The surface covered by this nanobody was a helical face, rich in acidic and amide side chains with aliphatic residues set among them. It belonged to a t-SNARE coiled-coil homology domain-containing protein from Proteiniborus.

Target sequence: MEDNRTIQEIINQLNMIEKEHQHILEHVNSIDLLMTDDNNGRVKDVDIGRKLDTLKQKIEDVVETSNEITSILNQQM

Starting nanobody, the first parent: QVQLVESGGGLVQAGGSLRLSCAASGISLRLYYPGWYRQAPGKERELVAGIRSRDGSTYYADSVKGRFTISRDNAKNTVYLQMNSLKPEDTAVYYCAASVARGAEPAYWGQGTQVTVSS

This is the structural model for those sequences.
């Protein structure tokens, strides 16, 4: 990798990806709380709960992959 | 407003024990990845212990393995750090923190609690 300025800009973009996905996870957590709130009168749905868990996992996998790339790039500087 | 409030710090002699508590409000800790960080004078903040998954798997820094235990009580919305066999090198400000995703930087931080281990 030739230019530390280029590497740093790539890391900046990866950090933005992580930040944006953290906001997405806050929304998923809000849905999770609503699906477990007895005061809403909504039927709790085991299948929706499983799909919410899968959704969280997929978003967390995006963040994890982004962090792995950042780690590799930091070692090259 | 999200708030993480640490307690249980203090002065303890080497070989002693302390239990730190972190009470959360404004979030449900079961949906987050809590951890403990510490910062000694003149040093960078380091991750000491963390909960890495929703099923409760844990991480510990090598310097504290076998001596410190992180745990969570979801009903009390609280995370704990049991610190045994304390050494002067453990002297630091200890911070409770919570990440929204595994391996991510914490989204929320406590104010910190001082732990001082005397010889």
């Amino acid at each position: 990798m030739e230019d530390n300025r280029t590497i740093q800009e790539i890391i900046n973009q990866l950090n933005m990806i992580e930040k944006e996905h953290q906001h997405i996870l806050e929304h998923v957590n809000s849905i999770d709380l609503l699906m477990t709130d007895d005061n809403n009168g909504r039927v709790k749905d085991v299948d929706i709960g499983r799909k919410l868990d899968t959704l969280k996992q997929k978003i967390e996998d995006v963040v994890e992959t982004s962090n792995e790339i950042t780690s590799i790039l930091n070692q090259q500087m | 407003q999200v708030q993480l409030v640490e307690s249980g710090g203090g002065l303890v002699q080497a070989g002693g024990s302390l239990r730190l508590s972190c009470a959360a409000s404004g979030i449900s800790l079961r949906l987050y990845y809590p951890g403990w960080y510490r910062q000694a004078p003149g040093k960078e903040r380091e991750l000491v212990a963390g909960i890495r998954s929703r099923d409760g798997s844990t991480y510990y820094a090598d310097s504290v393995k076998g001596r410190f235990t992180i745990s969570r009580d979801n009903a009390k919305n609280t995370v704990y750090l049991q610190m045994n066999s304390l050494k002067p090198e453990d002297t630091a400000v200890y911070y409770c923190a919570a990440s929204v995703a595994r391996g991510a930087e914490p989204a929320y931080w406590g104010q910190g609690t001082q732990v001082t281990v005397s010889s």

All structures and binding effects were computed, not measured. Numbering ran sequentially along each chain, with no antibody scheme. Every mutation was made in the binder, and each mutant was compared with its parent, the best design so far.

The first mutation was Y32R in CDR1, where the tyrosine lay against target E26 and hydrogen-bonded to it. Against the parent, the mutant was predicted to bind more weakly. It could not be placed reliably on the target. Arginine could in principle pair with the glutamate, so the aromatic ring may have mattered more than a complementary charge.

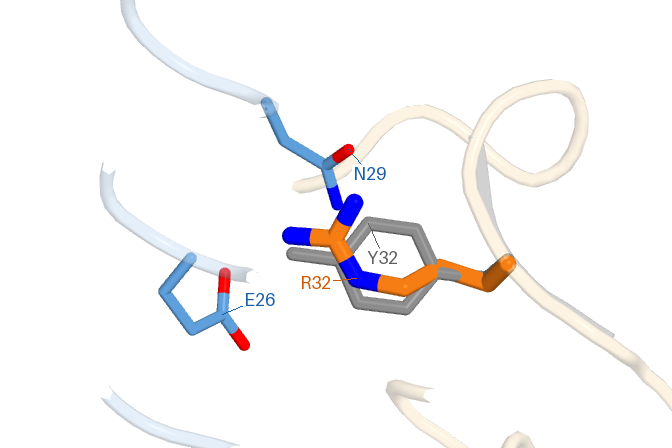
Y32R laid onto the parent's pose, with the old side chain gray, the new one orange, and target E26 and N29 blue. In every panel, a dashed line is a polar contact in that particular model; the text follows the consensus of the predictions, so the two can differ.

Y33N in CDR1 was paired with R102G in CDR3. The tyrosine had hydrogen-bonded to target E60, while the arginine had formed salt bridges with target E60, D61 and E64 and a hydrogen bond to Q57. With both in place, the modelled binder underperformed the parent. Its position was uncertain. Losing a positive charge beside the acidic patch was a plausible cost, though neither mutation was tested alone.

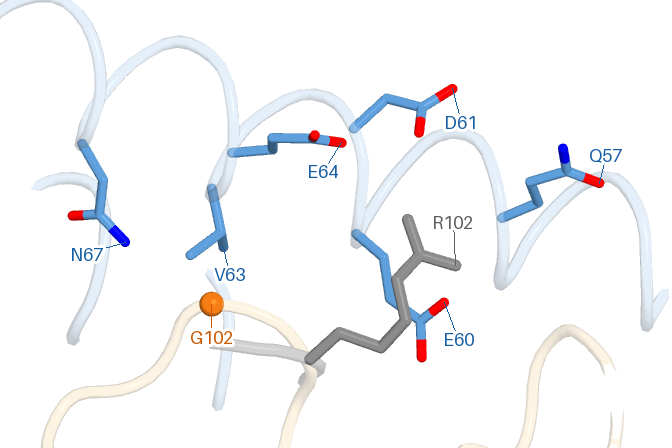
R102G with target Q57, E60, D61 and E64.

G103P replaced a CDR3 glycine that only grazed target N67. Predicted binding was diminished, and no dependable binding geometry emerged. Proline restricts the backbone and removes its amide hydrogen, which this loop may not have tolerated.

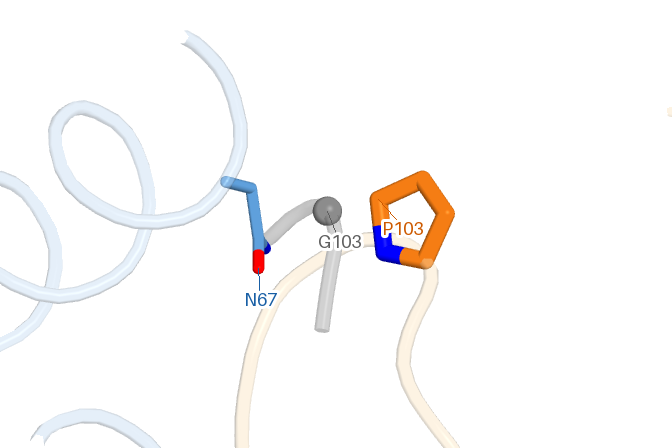
G103P beside target N67.

S28T altered a CDR1 serine in marginal contact with target L33. Compared with the parent, this mutant was expected to bind less tightly. Its placement was unresolved, and so faint an original contact did not explain the loss.

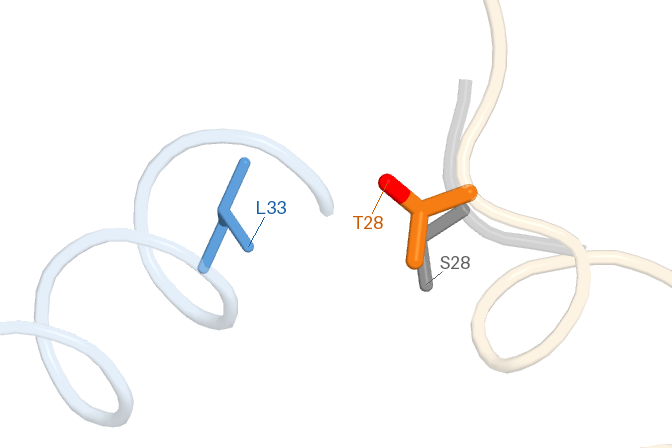
S28T beside target L33.

S28L and R102S together replaced that serine near target L33 and the arginine that bridged to target E60, D61 and E64. Carrying both, the binder fell short of the parent in the prediction. The complex was poorly defined. As with glycine, serine at binder position 102 could not form salt bridges, but the leucine might also have contributed.

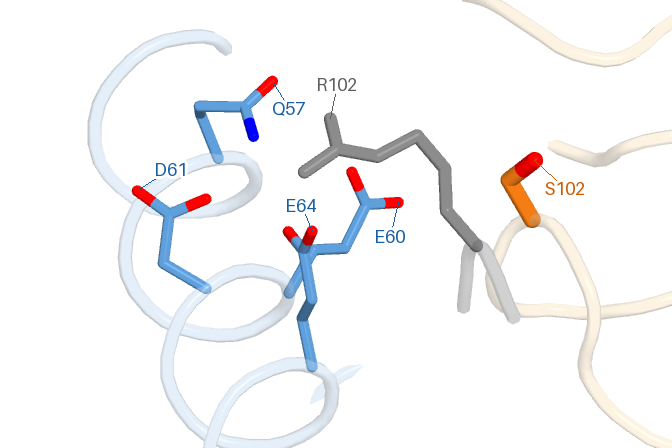
R102S with target Q57, E60, D61 and E64.

A101E and A104S changed two CDR3 alanines, the first resting on target V63 and the second brushing target Q22 and V63. The pair reduced computed binding and left no trustworthy pose. A glutamate next to a valine, on an already acidic face, seemed the likelier liability, although its effect was not isolated.

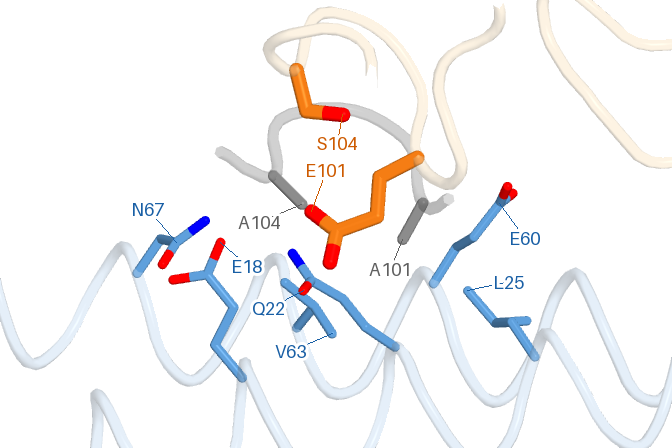
A101E and A104S with target Q22, E60 and V63 among the surrounding residues.

R30F and Y33F came together in CDR1, where the arginine had formed a salt bridge with target D32 and the tyrosine a hydrogen bond with target E60. This mutant was predicted to bind more weakly than the parent. Its contacts could not be assigned. Phenylalanine has neither a charge nor a hydroxyl, so the loss of either polar interaction could have been responsible.

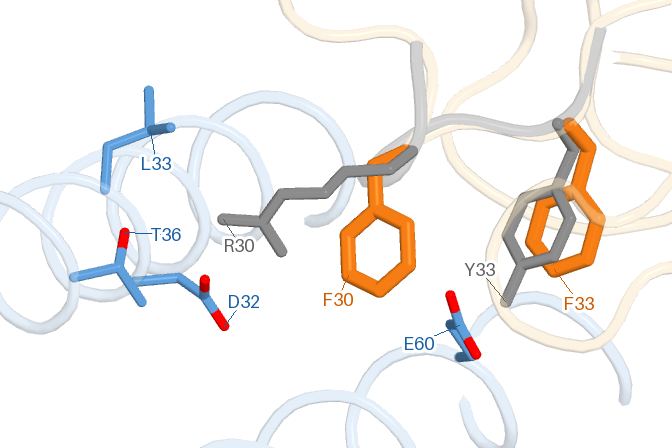
R30F and Y33F laid onto the parent's pose, with target D32, L33, T36 and E60.

Y32W replaced the tyrosine that leaned on and hydrogen-bonded to target E26. With it in place, the binder was predicted to outbind the parent by a wide margin. The tryptophan lay across target Q22, L25 and E26 and hydrogen-bonded to N29. The pose shifted, bringing binder I27 and the backbones of binder G26 and S28 onto target N29. Binder Y33 lost its hold on target E60, while binder R54 was no longer close to the like charge of target K56. The larger indole probably covered more of the helix while still offering a hydrogen bond donor. This mutant became the parent.

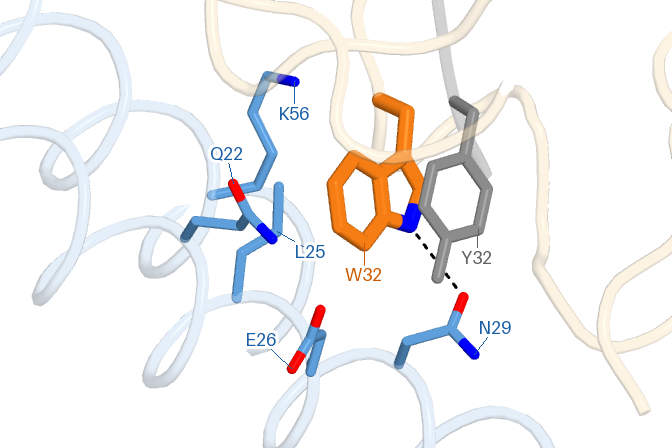
Y32W with target Q22, L25, E26, N29 and K56.

G26N and G103T replaced two glycines, one bonded through its backbone to target N29, the other just reaching target E18 and N67. Predicted binding was enhanced. The threonine sat against target N67 and hydrogen-bonded to it through both side chain and backbone, whereas the asparagine only skimmed target N29 and L33. Binder V100 gained contact with target I59, while binder I27 and A101 left target N29 and V63, respectively. The new bonds suggested that threonine was the useful change, but no single mutant confirmed this. Both mutations joined Y32W in the new parent.

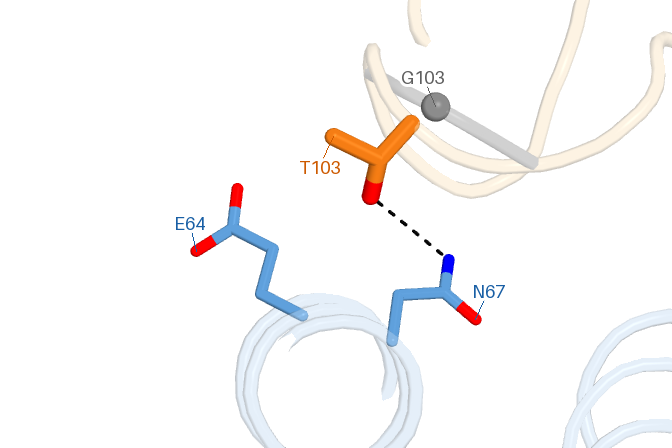
G103T with target E64 and N67.

A101P changed the CDR3 alanine that now rested on target E64. Against the new parent, the mutant was predicted to bind far more weakly. It had no well-defined position on the target, perhaps because the proline ring distorted the loop between neighboring contact residues.

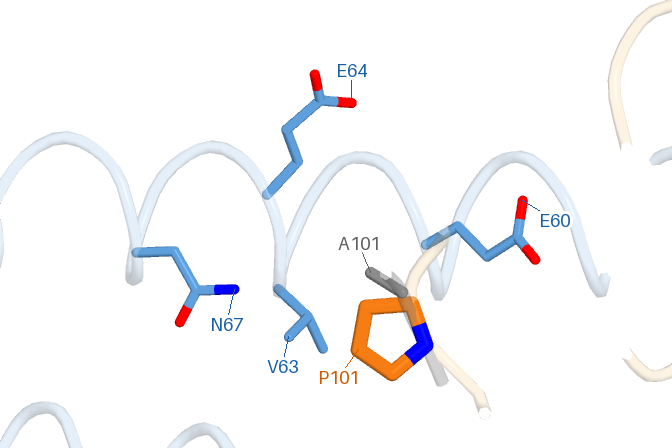
A101P with target E60, V63, E64 and N67.

W32Y reverted the tryptophan that covered target Q22, L25 and E26 and bonded to N29. With tyrosine restored, the modelled binder fell far below the parent. A reliable pose was lost too, suggesting that the interface still depended on the indole even with G26N and G103T present.

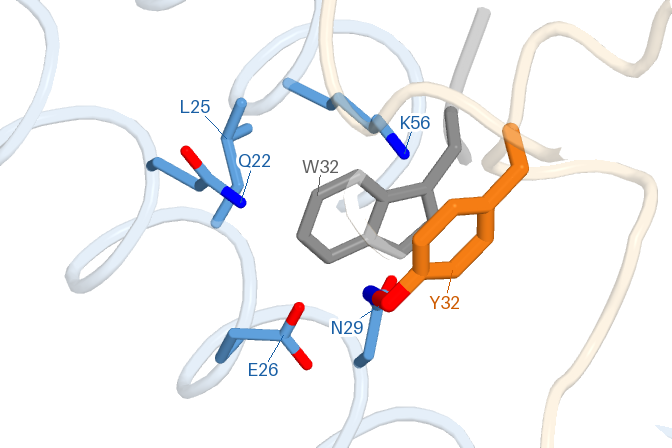
W32Y with target Q22, L25, E26, N29 and K56.

L31V shortened a CDR1 leucine that touched target V28 and D32 and made a backbone hydrogen bond to target K56. Computed binding was diminished. The valine contacted target L25, V28, N29, D32 and K56, but the backbone bond was gone. Binder R54 also lost its salt bridges to target E60 and D61, and its hydrogen bond moved from the backbone of target Q57 to the side chain. These polar losses apparently outweighed the broader packing.

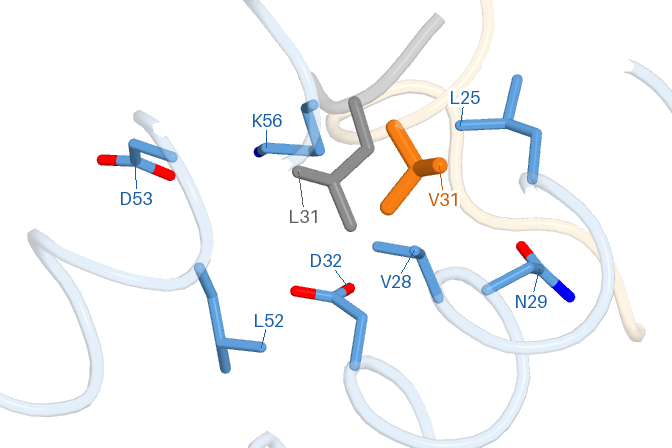
L31V with target L25, V28, N29, D32 and K56.

L31Y and A107S changed the same leucine, on target V28 and D32, and a CDR3 alanine lying against target Q22. The double mutant was expected to bind much less tightly than the parent. No convincing arrangement was found. Tyrosine may have been too bulky for the leucine's site, although a cost from the serine could not be excluded.

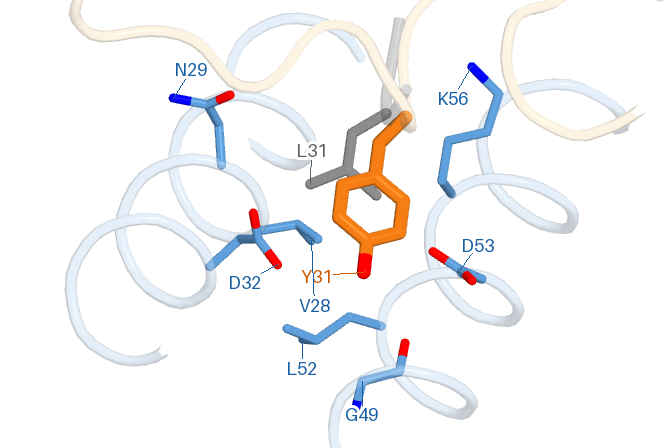
L31Y laid onto the parent's pose, with target V28, D32, L52, D53 and K56.

Y108L replaced the CDR3 tyrosine that hydrogen-bonded to target E26. With leucine there, the binder greatly underperformed the parent in the prediction, and its orientation was uncertain. A leucine side chain has neither the reach nor the hydroxyl to bond to that glutamate, which probably contributed.

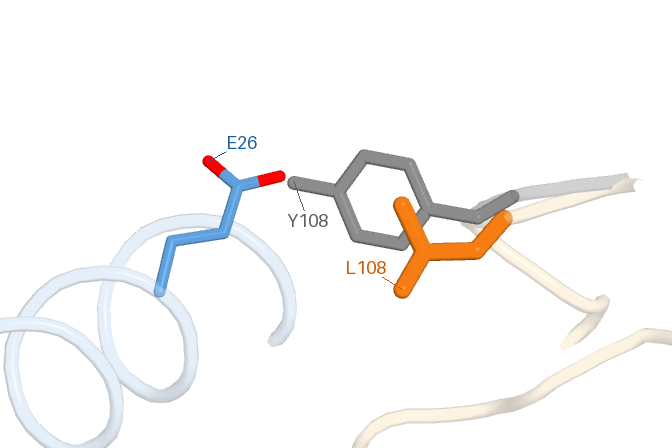
Y108L laid onto the parent's pose, beside target E26.

S28A changed a serine that now hydrogen-bonded to target D32 through its side chain and to target N29 through its backbone. Predicted binding was essentially unaffected. Alanine kept only the backbone bond, so the hydroxyl appeared dispensable. The parent, with its serine, was retained.

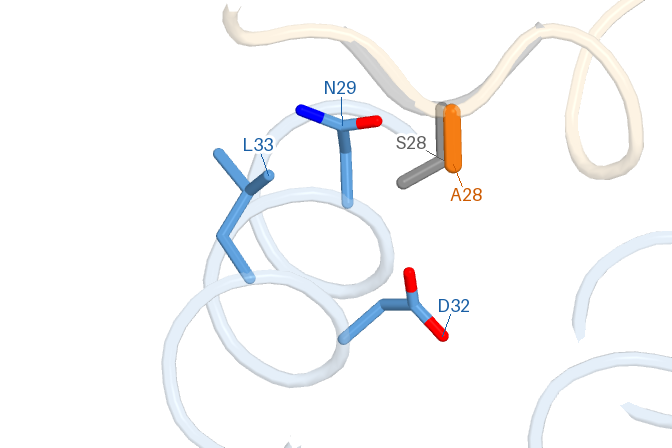
S28A with target N29, D32 and L33.

A101G removed the methyl group that lay against target E64. Relative to the parent, the mutant was computed to bind more weakly. Glycine made only glancing contact with target E60, and binder R54 lost its bond to the backbone of target Q57. Reduced packing and a looser loop were both plausible causes.

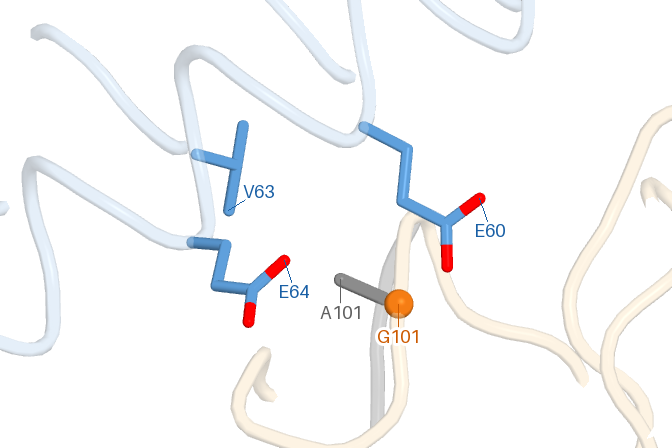
A101G with target E60, V63 and E64.

The best design overall carried G26N, Y32W and G103T. It was predicted to bind far better than the starting nanobody, with a confidently modelled interface.

Final sequence: QVQLVESGGGLVQAGGSLRLSCAASNISLRLWYPGWYRQAPGKERELVAGIRSRDGSTYYADSVKGRFTISRDNAKNTVYLQMNSLKPEDTAVYYCAASVARTAEPAYWGQGTQVTVSS

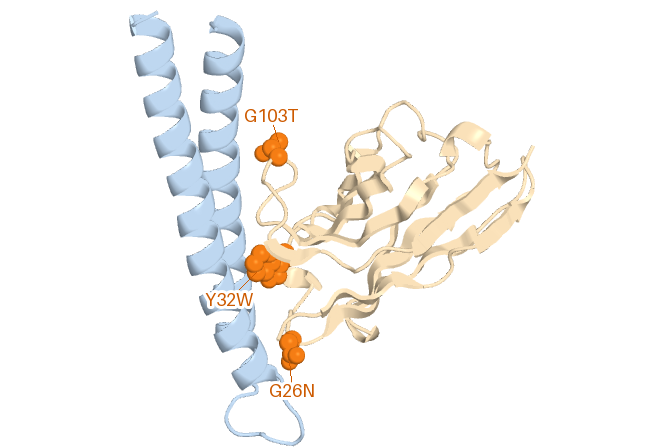
The final complex, with the target pale blue, the binder pale orange, and the side chains that differ from the start as orange spheres.

The predictions favored, above all, tryptophan at binder position 32, spanning target Q22, L25 and E26 and bonding to N29; neither tyrosine nor arginine served as well. They also favored leucine at binder position 31 against target V28 and D32, a hydrogen-bonding tyrosine at 108 facing target E26, and a compact alanine at 101. Threonine at 103 suited target N67, though it was only tested alongside G26N. In the final model, binder V100 covered the aliphatic patch of target L25, I59 and V63, while arginines met the acidic residues: binder R30 paired with target D32 and D53, and binder R52 and R54 with the target's E60, D61 and E64 cluster. At binder position 28, serine or alanine sufficed to keep the backbone bond to target N29.

The predictions disfavored proline at binder positions 101 and 103, glycine at 101, valine at 31, leucine at 108 and, in the starting design, threonine at 28. Less certainly, since the evidence came from double mutants, they also argued against a bulky aromatic at 31, and against removing arginines or adding a glutamate opposite this acidic face.